# Designing a minibinder against a helical face of Stress-induced protein

The chemical problem with this site on Stress-induced protein is that its helices mix greasy side chains (phenylalanine, valine, methionine, leucine) with glutamines, threonines and charged groups. A binder has to cover the former without leaving the latter cut off from both water and a bonding partner.

Target sequence: MSDFDQLVKEQMQLMDQLLNVQGELDLCLETEKQLLQDEKKAEWTKLHDQIKEKREELQKVQTLFTKQTEEVINSYKQMEKSSTVM

Starting binder, 64 residues: MSKREELQILVKEAKEKLEKSGKSFSRYMQEAPISIAELIEIFENLSDEDIELGIEFLKRFLKN

A model of the two together, with the target as the first chain:
Amino acid sequence: MSDFDQLVKEQMQLMDQLLNVQGELDLCLETEKQLLQDEKKAEWTKLHDQIKEKREELQKVQTLFTKQTEEVINSYKQMEKSSTVM
Amino acid sequence: MSKREELQILVKEAKEKLEKSGKSFSRYMQEAPISIAELIEIFENLSDEDIELGIEFLKRFLKN
């Protein structure tokens, strides 16, 4: 299929990754809230490191998504110009 | 409902999502608003061959 179609499919895979990592972070944050309410400080500290790692993972996927968005846009613009290419 | 009509509905919903969320793609993400808005404009004008791909993309976008 065209490069545009392939790039869009890859972008959809990145969106699925974003949904997954966001869901995992949501769960961690809800667990953190419960641990703070129950004053379970040792367990809270361990979860805090996991939350930090999930935020870093989320940022990496977000960067990839932004970069992929630019590639999709560029591919589309090249498709529009194909009739003017020798 | 035709696929072209479904696509146009999803495009309008995606534009509304961007306006309501301050052009953020997701609840944890701040992204350059121009690139996302430009992408949605591209999907608004897709050829018939790519309509179903655009629908699938926009449905995922709206889940975020």

The structures are computer models, and every verdict on binding comes from a prediction of the interface, with nothing measured.

The binder initially meets the target with helix 2, helix 3 and loop residues, especially those leading into helix 2. In each step, a script mutates the working design, meaning the best binder so far, and the variant is compared with it. Mutations are always in the binder.

## The contact helices and the loop before helix 2

Step 1 combines E38Y and F43I, and predicted affinity is much lower. Both positions are in helix 2. The binder's Glu38 lies against target Ile73 and forms a salt bridge with target Lys77, while its Phe43 covers target Val8. The variant has no reliable modelled placement, so its contacts cannot be read. Losing the charge pair or shrinking the aromatic side chain could each be responsible.

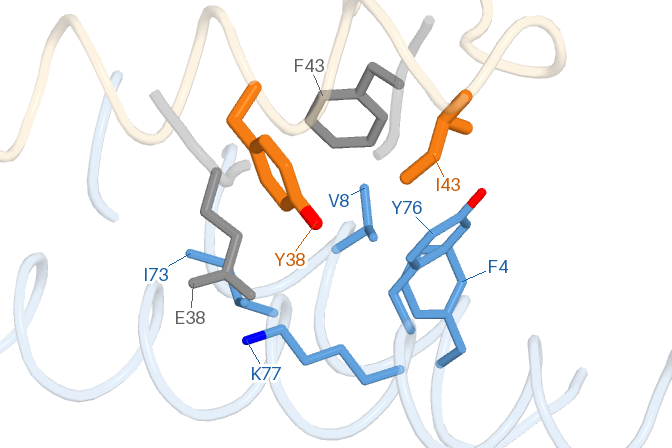
F43I and E38Y near target Phe4, Val8, Ile73 and Lys77, with old side chains in gray, new ones in orange and target residues in blue. These views use one predicted model apiece and draw its polar contacts as dashes; the text goes by what most predictions agree on, which may be fewer bonds.

Step 2 tries Y28R with R60W, and by the model the binder is far less likely to bind. In the loop, Tyr28 rests on the target's Gln22, Leu25, Asp26 and Leu58 and hydrogen-bonds to Asp26. In helix 3, Arg60 lies across target Met12 and Met15 and pairs with Asp16, which tryptophan cannot do. With two well-connected residues replaced and no trustworthy complex to inspect, the blame stays unassigned.

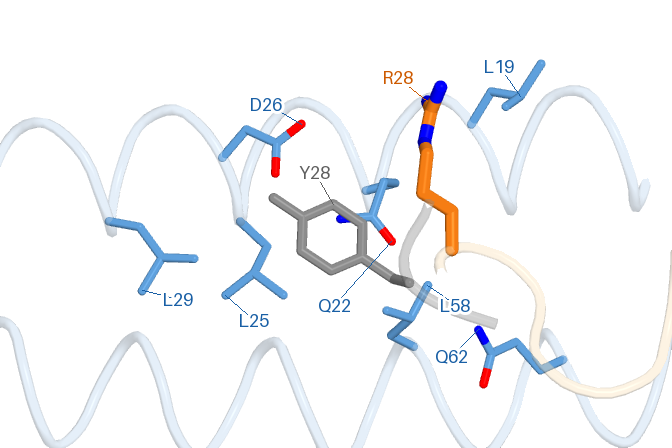
Y28R beside target Gln22, Leu25, Asp26 and Leu58.

Step 3 is F57I alone, which gives much lower predicted affinity. Phe57, in helix 3, sits among the target's Val8, Gln11, Met12 and Met15, and the isoleucine variant finds no dependable docking position. Isoleucine is hydrophobic too, but shorter and branched near the backbone. I infer that this patch needs the reach and broad face of the ring.

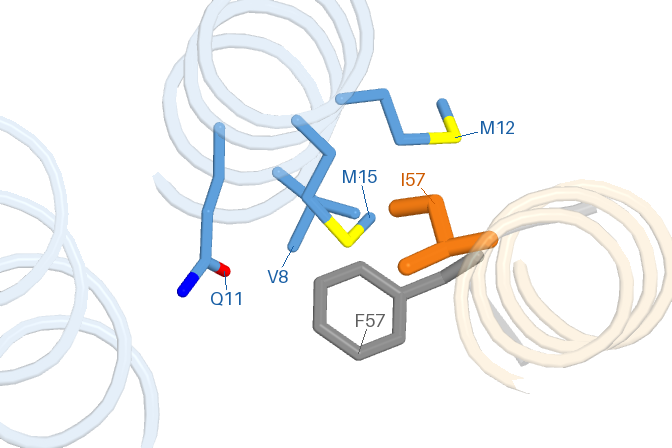
F57I, with the variant laid onto the earlier design's pose, near target Val8, Gln11, Met12 and Met15.

In step 4, M29T leaves predicted affinity about the same. The loop's Met29 leans on target Gln62, and threonine keeps that contact while adding a hydrogen bond. Other contacts are exchanged: the binder's Ser35 reaches target Phe65, for example, while Glu38 loses its bridge to target Lys77. That bridge therefore looks dispensable. The working design is still the starting sequence.

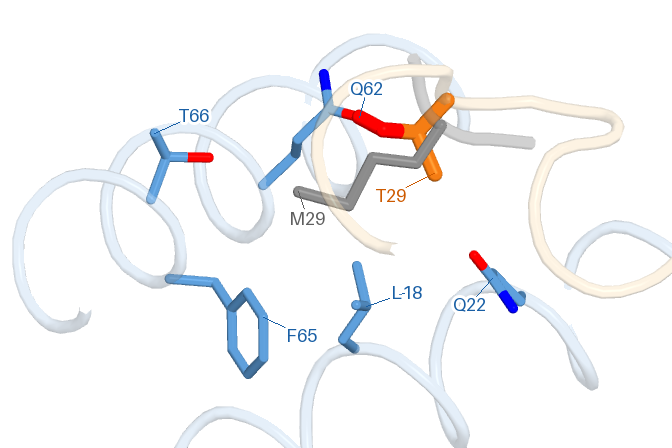
M29T beside target Gln62, Phe65 and Thr66.

## The target's N-terminal helix

Step 5 pairs L46R with D50L, and predicted affinity is lower. Leu46, in the loop after helix 2, covers target Phe4, whereas arginine lies against target Tyr76. In helix 3, Leu50 removes the like-charge encounter between Asp50 and target Asp5 and touches the target's Phe4 and Met79. That looks helpful, so the cost may come from putting a charge at position 46. However, the binder's other loop also rearranges, and neither mutation is tested alone.

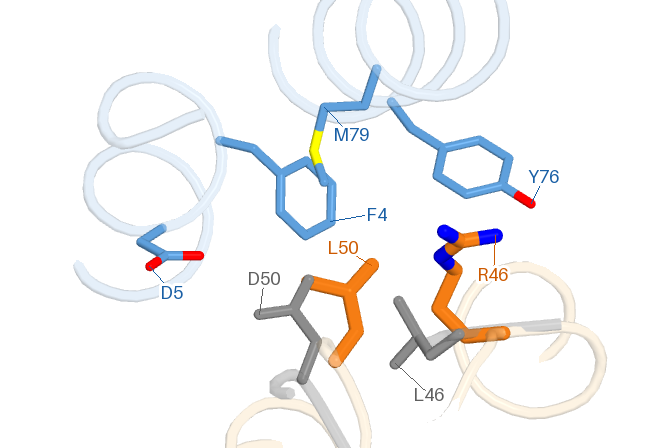
D50L and L46R near target Phe4, Asp5, Tyr76 and Met79.

With L53N in step 6, the binder becomes much less likely to bind, by the model. Leu53, in helix 3, packs against target Val8 and the side chains of Asp5 and Lys9. Asparagine gives this up for a hydrogen bond to Asp5, and the binder's Phe57 also leaves Val8. A polar link is apparently poor compensation for uncovering this nonpolar surface.

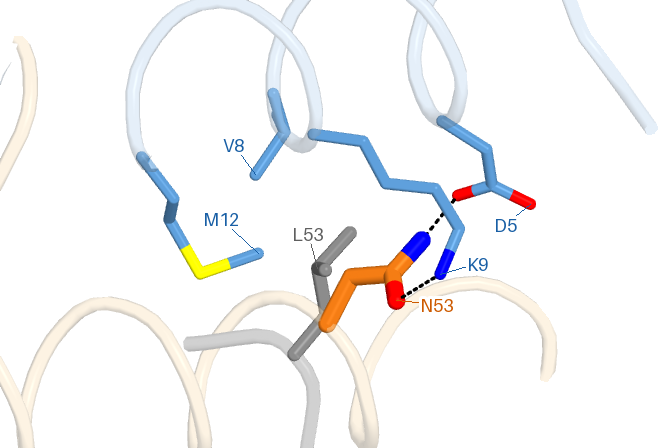
L53N among target Asp5, Val8, Lys9 and Met12.

Step 7 introduces R27K and D50Y, with essentially no change in predicted affinity. In the loop, lysine keeps the salt bridge that Arg27 makes with target Asp26. Tyr50 removes the acid near target Asp5, hydrogen-bonds to target Ser2 and touches Phe4 and Met79, though the binder's Ile42 loses Phe4. The extra contacts bring no net benefit, and the pair is set aside.

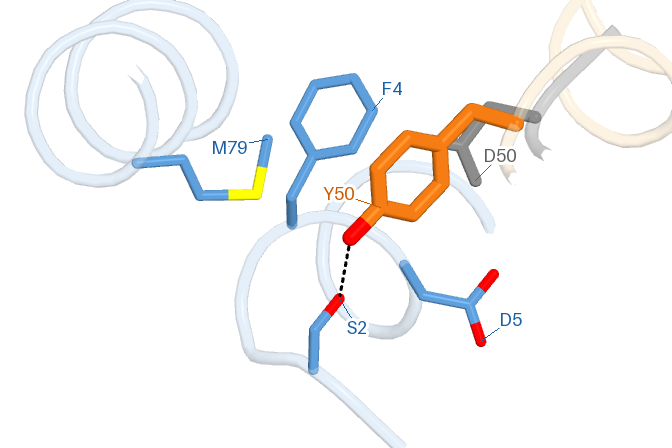
D50Y near target Ser2, Phe4, Asp5 and Met79.

For step 8, E31H plus R60K, predicted affinity again holds about level. Glu31, in helix 2, has no steady partner, and histidine only grazes target Gln62 and Thr66. Lys60 does much the same job as arginine, crossing target Met12 and Met15 to pair with Asp16. A long hydrocarbon stem with a positive tip seems sufficient here. Neither mutation is kept.

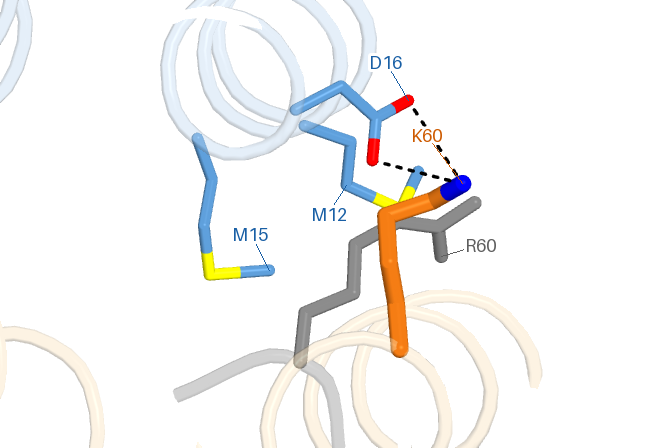
R60K beside target Met12, Met15 and Asp16.

Step 9 makes F43N, and predicted affinity is far lower. This replaces the helix 2 ring on target Val8 with a small amide, and the model can no longer place the binder reliably. The single mutation shows that Phe43 matters, perhaps for supporting the binder's fold as well as covering Val8. It also makes F43I a plausible culprit in step 1.

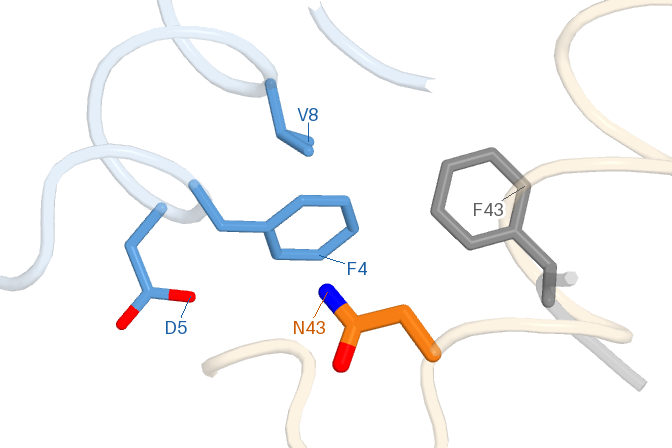
F43N near target Phe4, Asp5 and Val8.

## Helix 2 and its flanking contacts

Step 10 is S35Q, and predicted affinity is higher. Ser35, in helix 2, only brushes target Thr69 and Ile73. Glutamine hydrogen-bonds to the target's Gln62 and Thr66 while packing against Phe65, Thr66 and Thr69. Its length and amide tip probably suit this partly polar surface.

The binder's loop shifts as well. Tyr28 meets target Arg55, Met29 reaches target Leu18 and Gln22, Phe25 leaves target Leu18 and Phe65, and Ser26 loses its hydrogen bond to target Gln22. S35Q joins the working design.

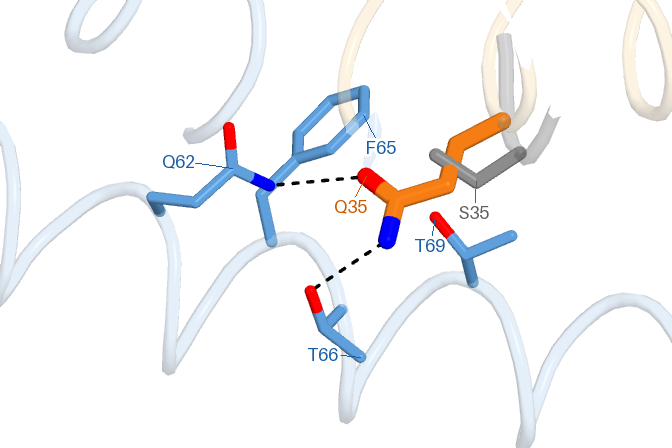
S35Q, with the old binder laid onto the new pose, near target Gln62, Phe65, Thr66 and Thr69.

Step 11 changes the loop with S26N and Y28D, and the variant is about as likely to bind, by the model. Ser26 now has only glancing contacts, and asparagine settles against target Leu58. Tyr28 rests on target Leu25 and Arg55, and aspartate trades that packing for a salt bridge with Arg55. The exchange appears even, suggesting that the ring is not essential in this arrangement. The pair is not adopted.

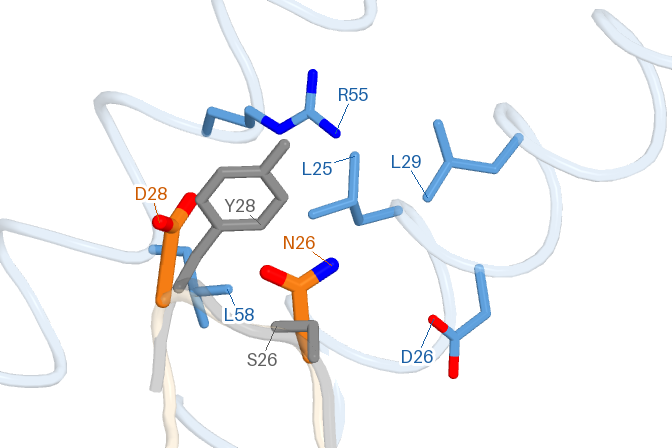
Y28D and S26N near target Leu25, Asp26, Arg55 and Leu58.

In step 12, F57M with R60Q gives much lower predicted affinity. In helix 3, Met57 touches the same target residues as Phe57 now does: Gln11, Met12 and Met15. Gln60 stays on target Met12 and hydrogen-bonds to its backbone, but cannot keep the salt bridge to Asp16. The lost charge is one plausible cause. Given step 3, so is the lost ring, since touching the same neighbors need not mean fitting them equally well.

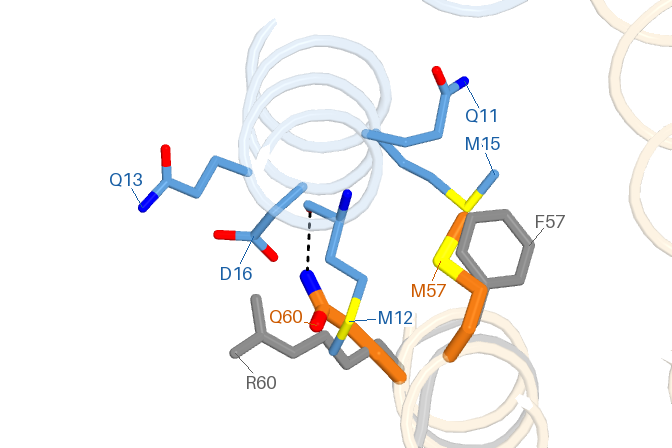
F57M and R60Q beside target Gln11, Met12, Met15 and Asp16.

Step 13 combines Y28D with D50K, and by the model the binder is more likely to bind. Replacing tyrosine, the loop's Asp28 forms a salt bridge with target Arg55, hydrogen-bonds to Gln59 and packs against both and Leu58. In helix 3, Lys50 turns the like-charge encounter with target Asp5 into a salt bridge, hydrogen-bonds to Ser2 and lies against Phe4 and Met79. The binder's Arg27 ends up near target Arg55, a possible small repulsion.

Both new side chains oppose the local target charge, which probably helps. Step 11 hints that Lys50 matters, but neither mutation is isolated. Both enter the working design.

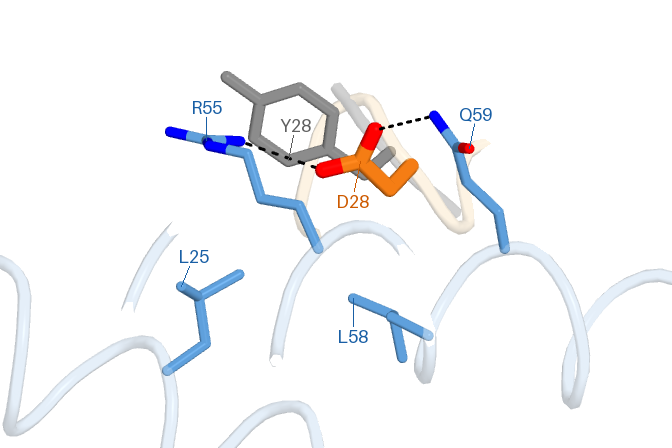
Y28D near target Leu25, Arg55, Leu58 and Gln59.

## The end of helix 3, the loop and helix 1

Step 14 tests F61R, and predicted affinity is lower. Phe61, in helix 3, touches target Met15, and so does arginine. Farther away, the binder's Asp28 loses its packing against target Gln59, and Arg27 moves away from target Arg55. These contacts do not clearly explain the result, although a charged side chain may be a poorer cover for methionine than a ring.

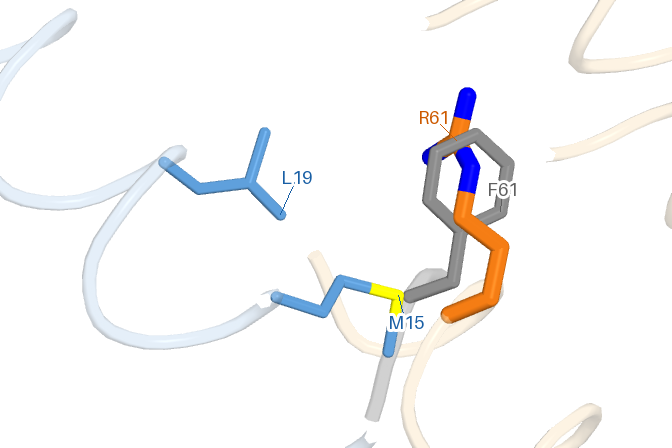
F61R beside target Met15 and Leu19.

S26N on its own, in step 15, makes no real difference to predicted affinity. The loop's serine skims target Gln22, Leu25, Arg55 and Leu58. Asparagine gains a hydrogen bond to target Asp26, while the binder's Asp28 loses its packing against target Gln59. An exposed hydrogen bond competes with water and may be worth little. Ser26 stays.

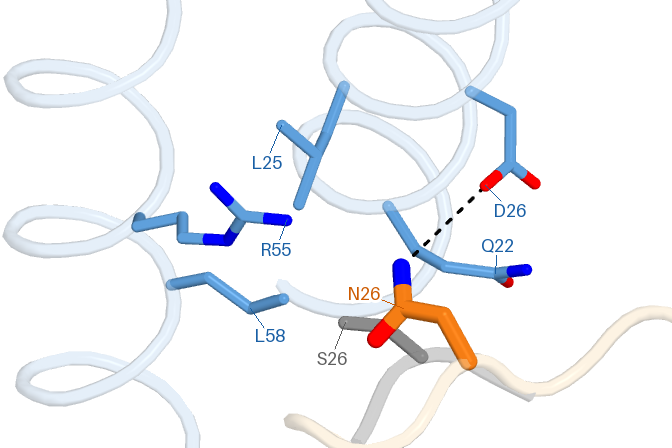
S26N near target Gln22, Leu25, Asp26 and Arg55.

Step 16 makes E13Q, and the modelled likelihood of binding is about unchanged. Neither glutamate nor glutamine at this helix 1 position has a lasting contact with the target, so the removed charge presumably has little to act on. The working design keeps Glu13.

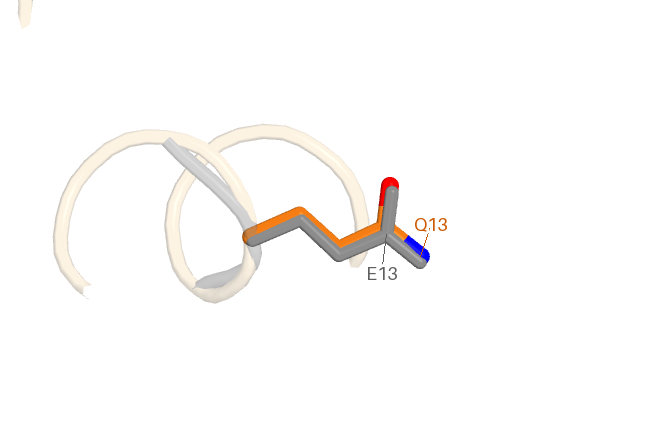
E13Q, with no target residue close enough to be drawn.

With V11I in step 17, predicted affinity stays roughly where it is. This helix 1 position makes no steady target contact with either side chain. The binder's Leu46 loses its contact with target Tyr76, at no evident cost, and the mutation is not carried forward.

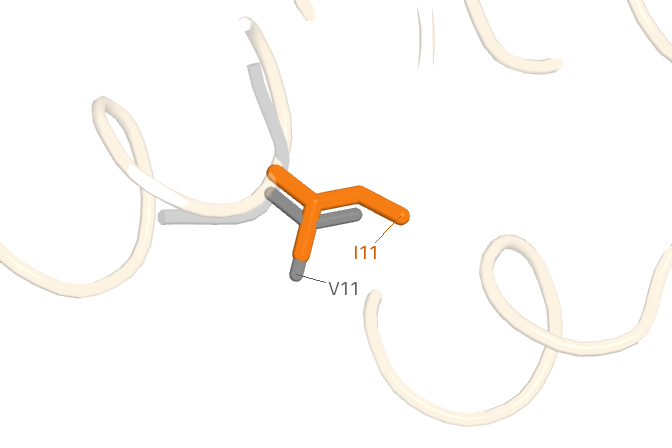
V11I, with no target residue close enough to be drawn.

## What the target wants from a binder

The best design overall comes from step 13 and carries Y28D, S35Q and D50K. Its modelled interface is confident, and its predicted affinity is higher than that of the starting binder.

Final sequence: MSKREELQILVKEAKEKLEKSGKSFSRDMQEAPIQIAELIEIFENLSDEKIELGIEFLKRFLKN

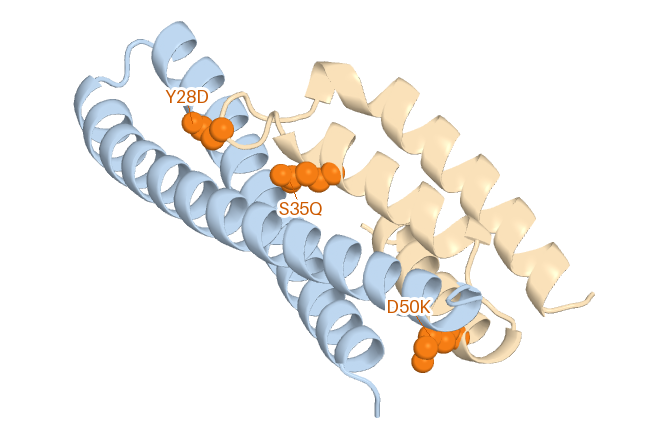
The whole final complex, with the target in pale blue, the binder in pale orange and the side chains that differ from the start as orange spheres.

The predictions favor a hydrophobic center over the target's Val8, Met12 and Met15. The binder supplies it with aromatic rings at positions 43, 57 and 61 and a leucine at 53, each supported by a single-mutation result. Its Ile36, Leu39, Ile42 and Leu46 extend the cover across the target's Phe65, Val72, Ile73, Tyr76 and Phe4, although their individual contributions are untested.

Around that center, the predictions favor polar side chains matched to their neighbors. The clearest case is glutamine at binder position 35, reaching target Gln62 and Thr66. Aspartate at 28 facing target Arg55 and lysine at 50 facing target Asp5 are favored as a pair. Position 60 appears to suit arginine or lysine opposite target Asp16, though that evidence also comes from double mutations.

The changes to avoid, by the model, are those that shrink the central side chains or make them polar or charged, even when a hydrogen bond is gained. The substitutions tried at binder positions 11, 13, 26 and 29 make little difference. The predictions favor keeping the hydrophobic cover intact and adding polar contacts that pack against the target as well as bond to it.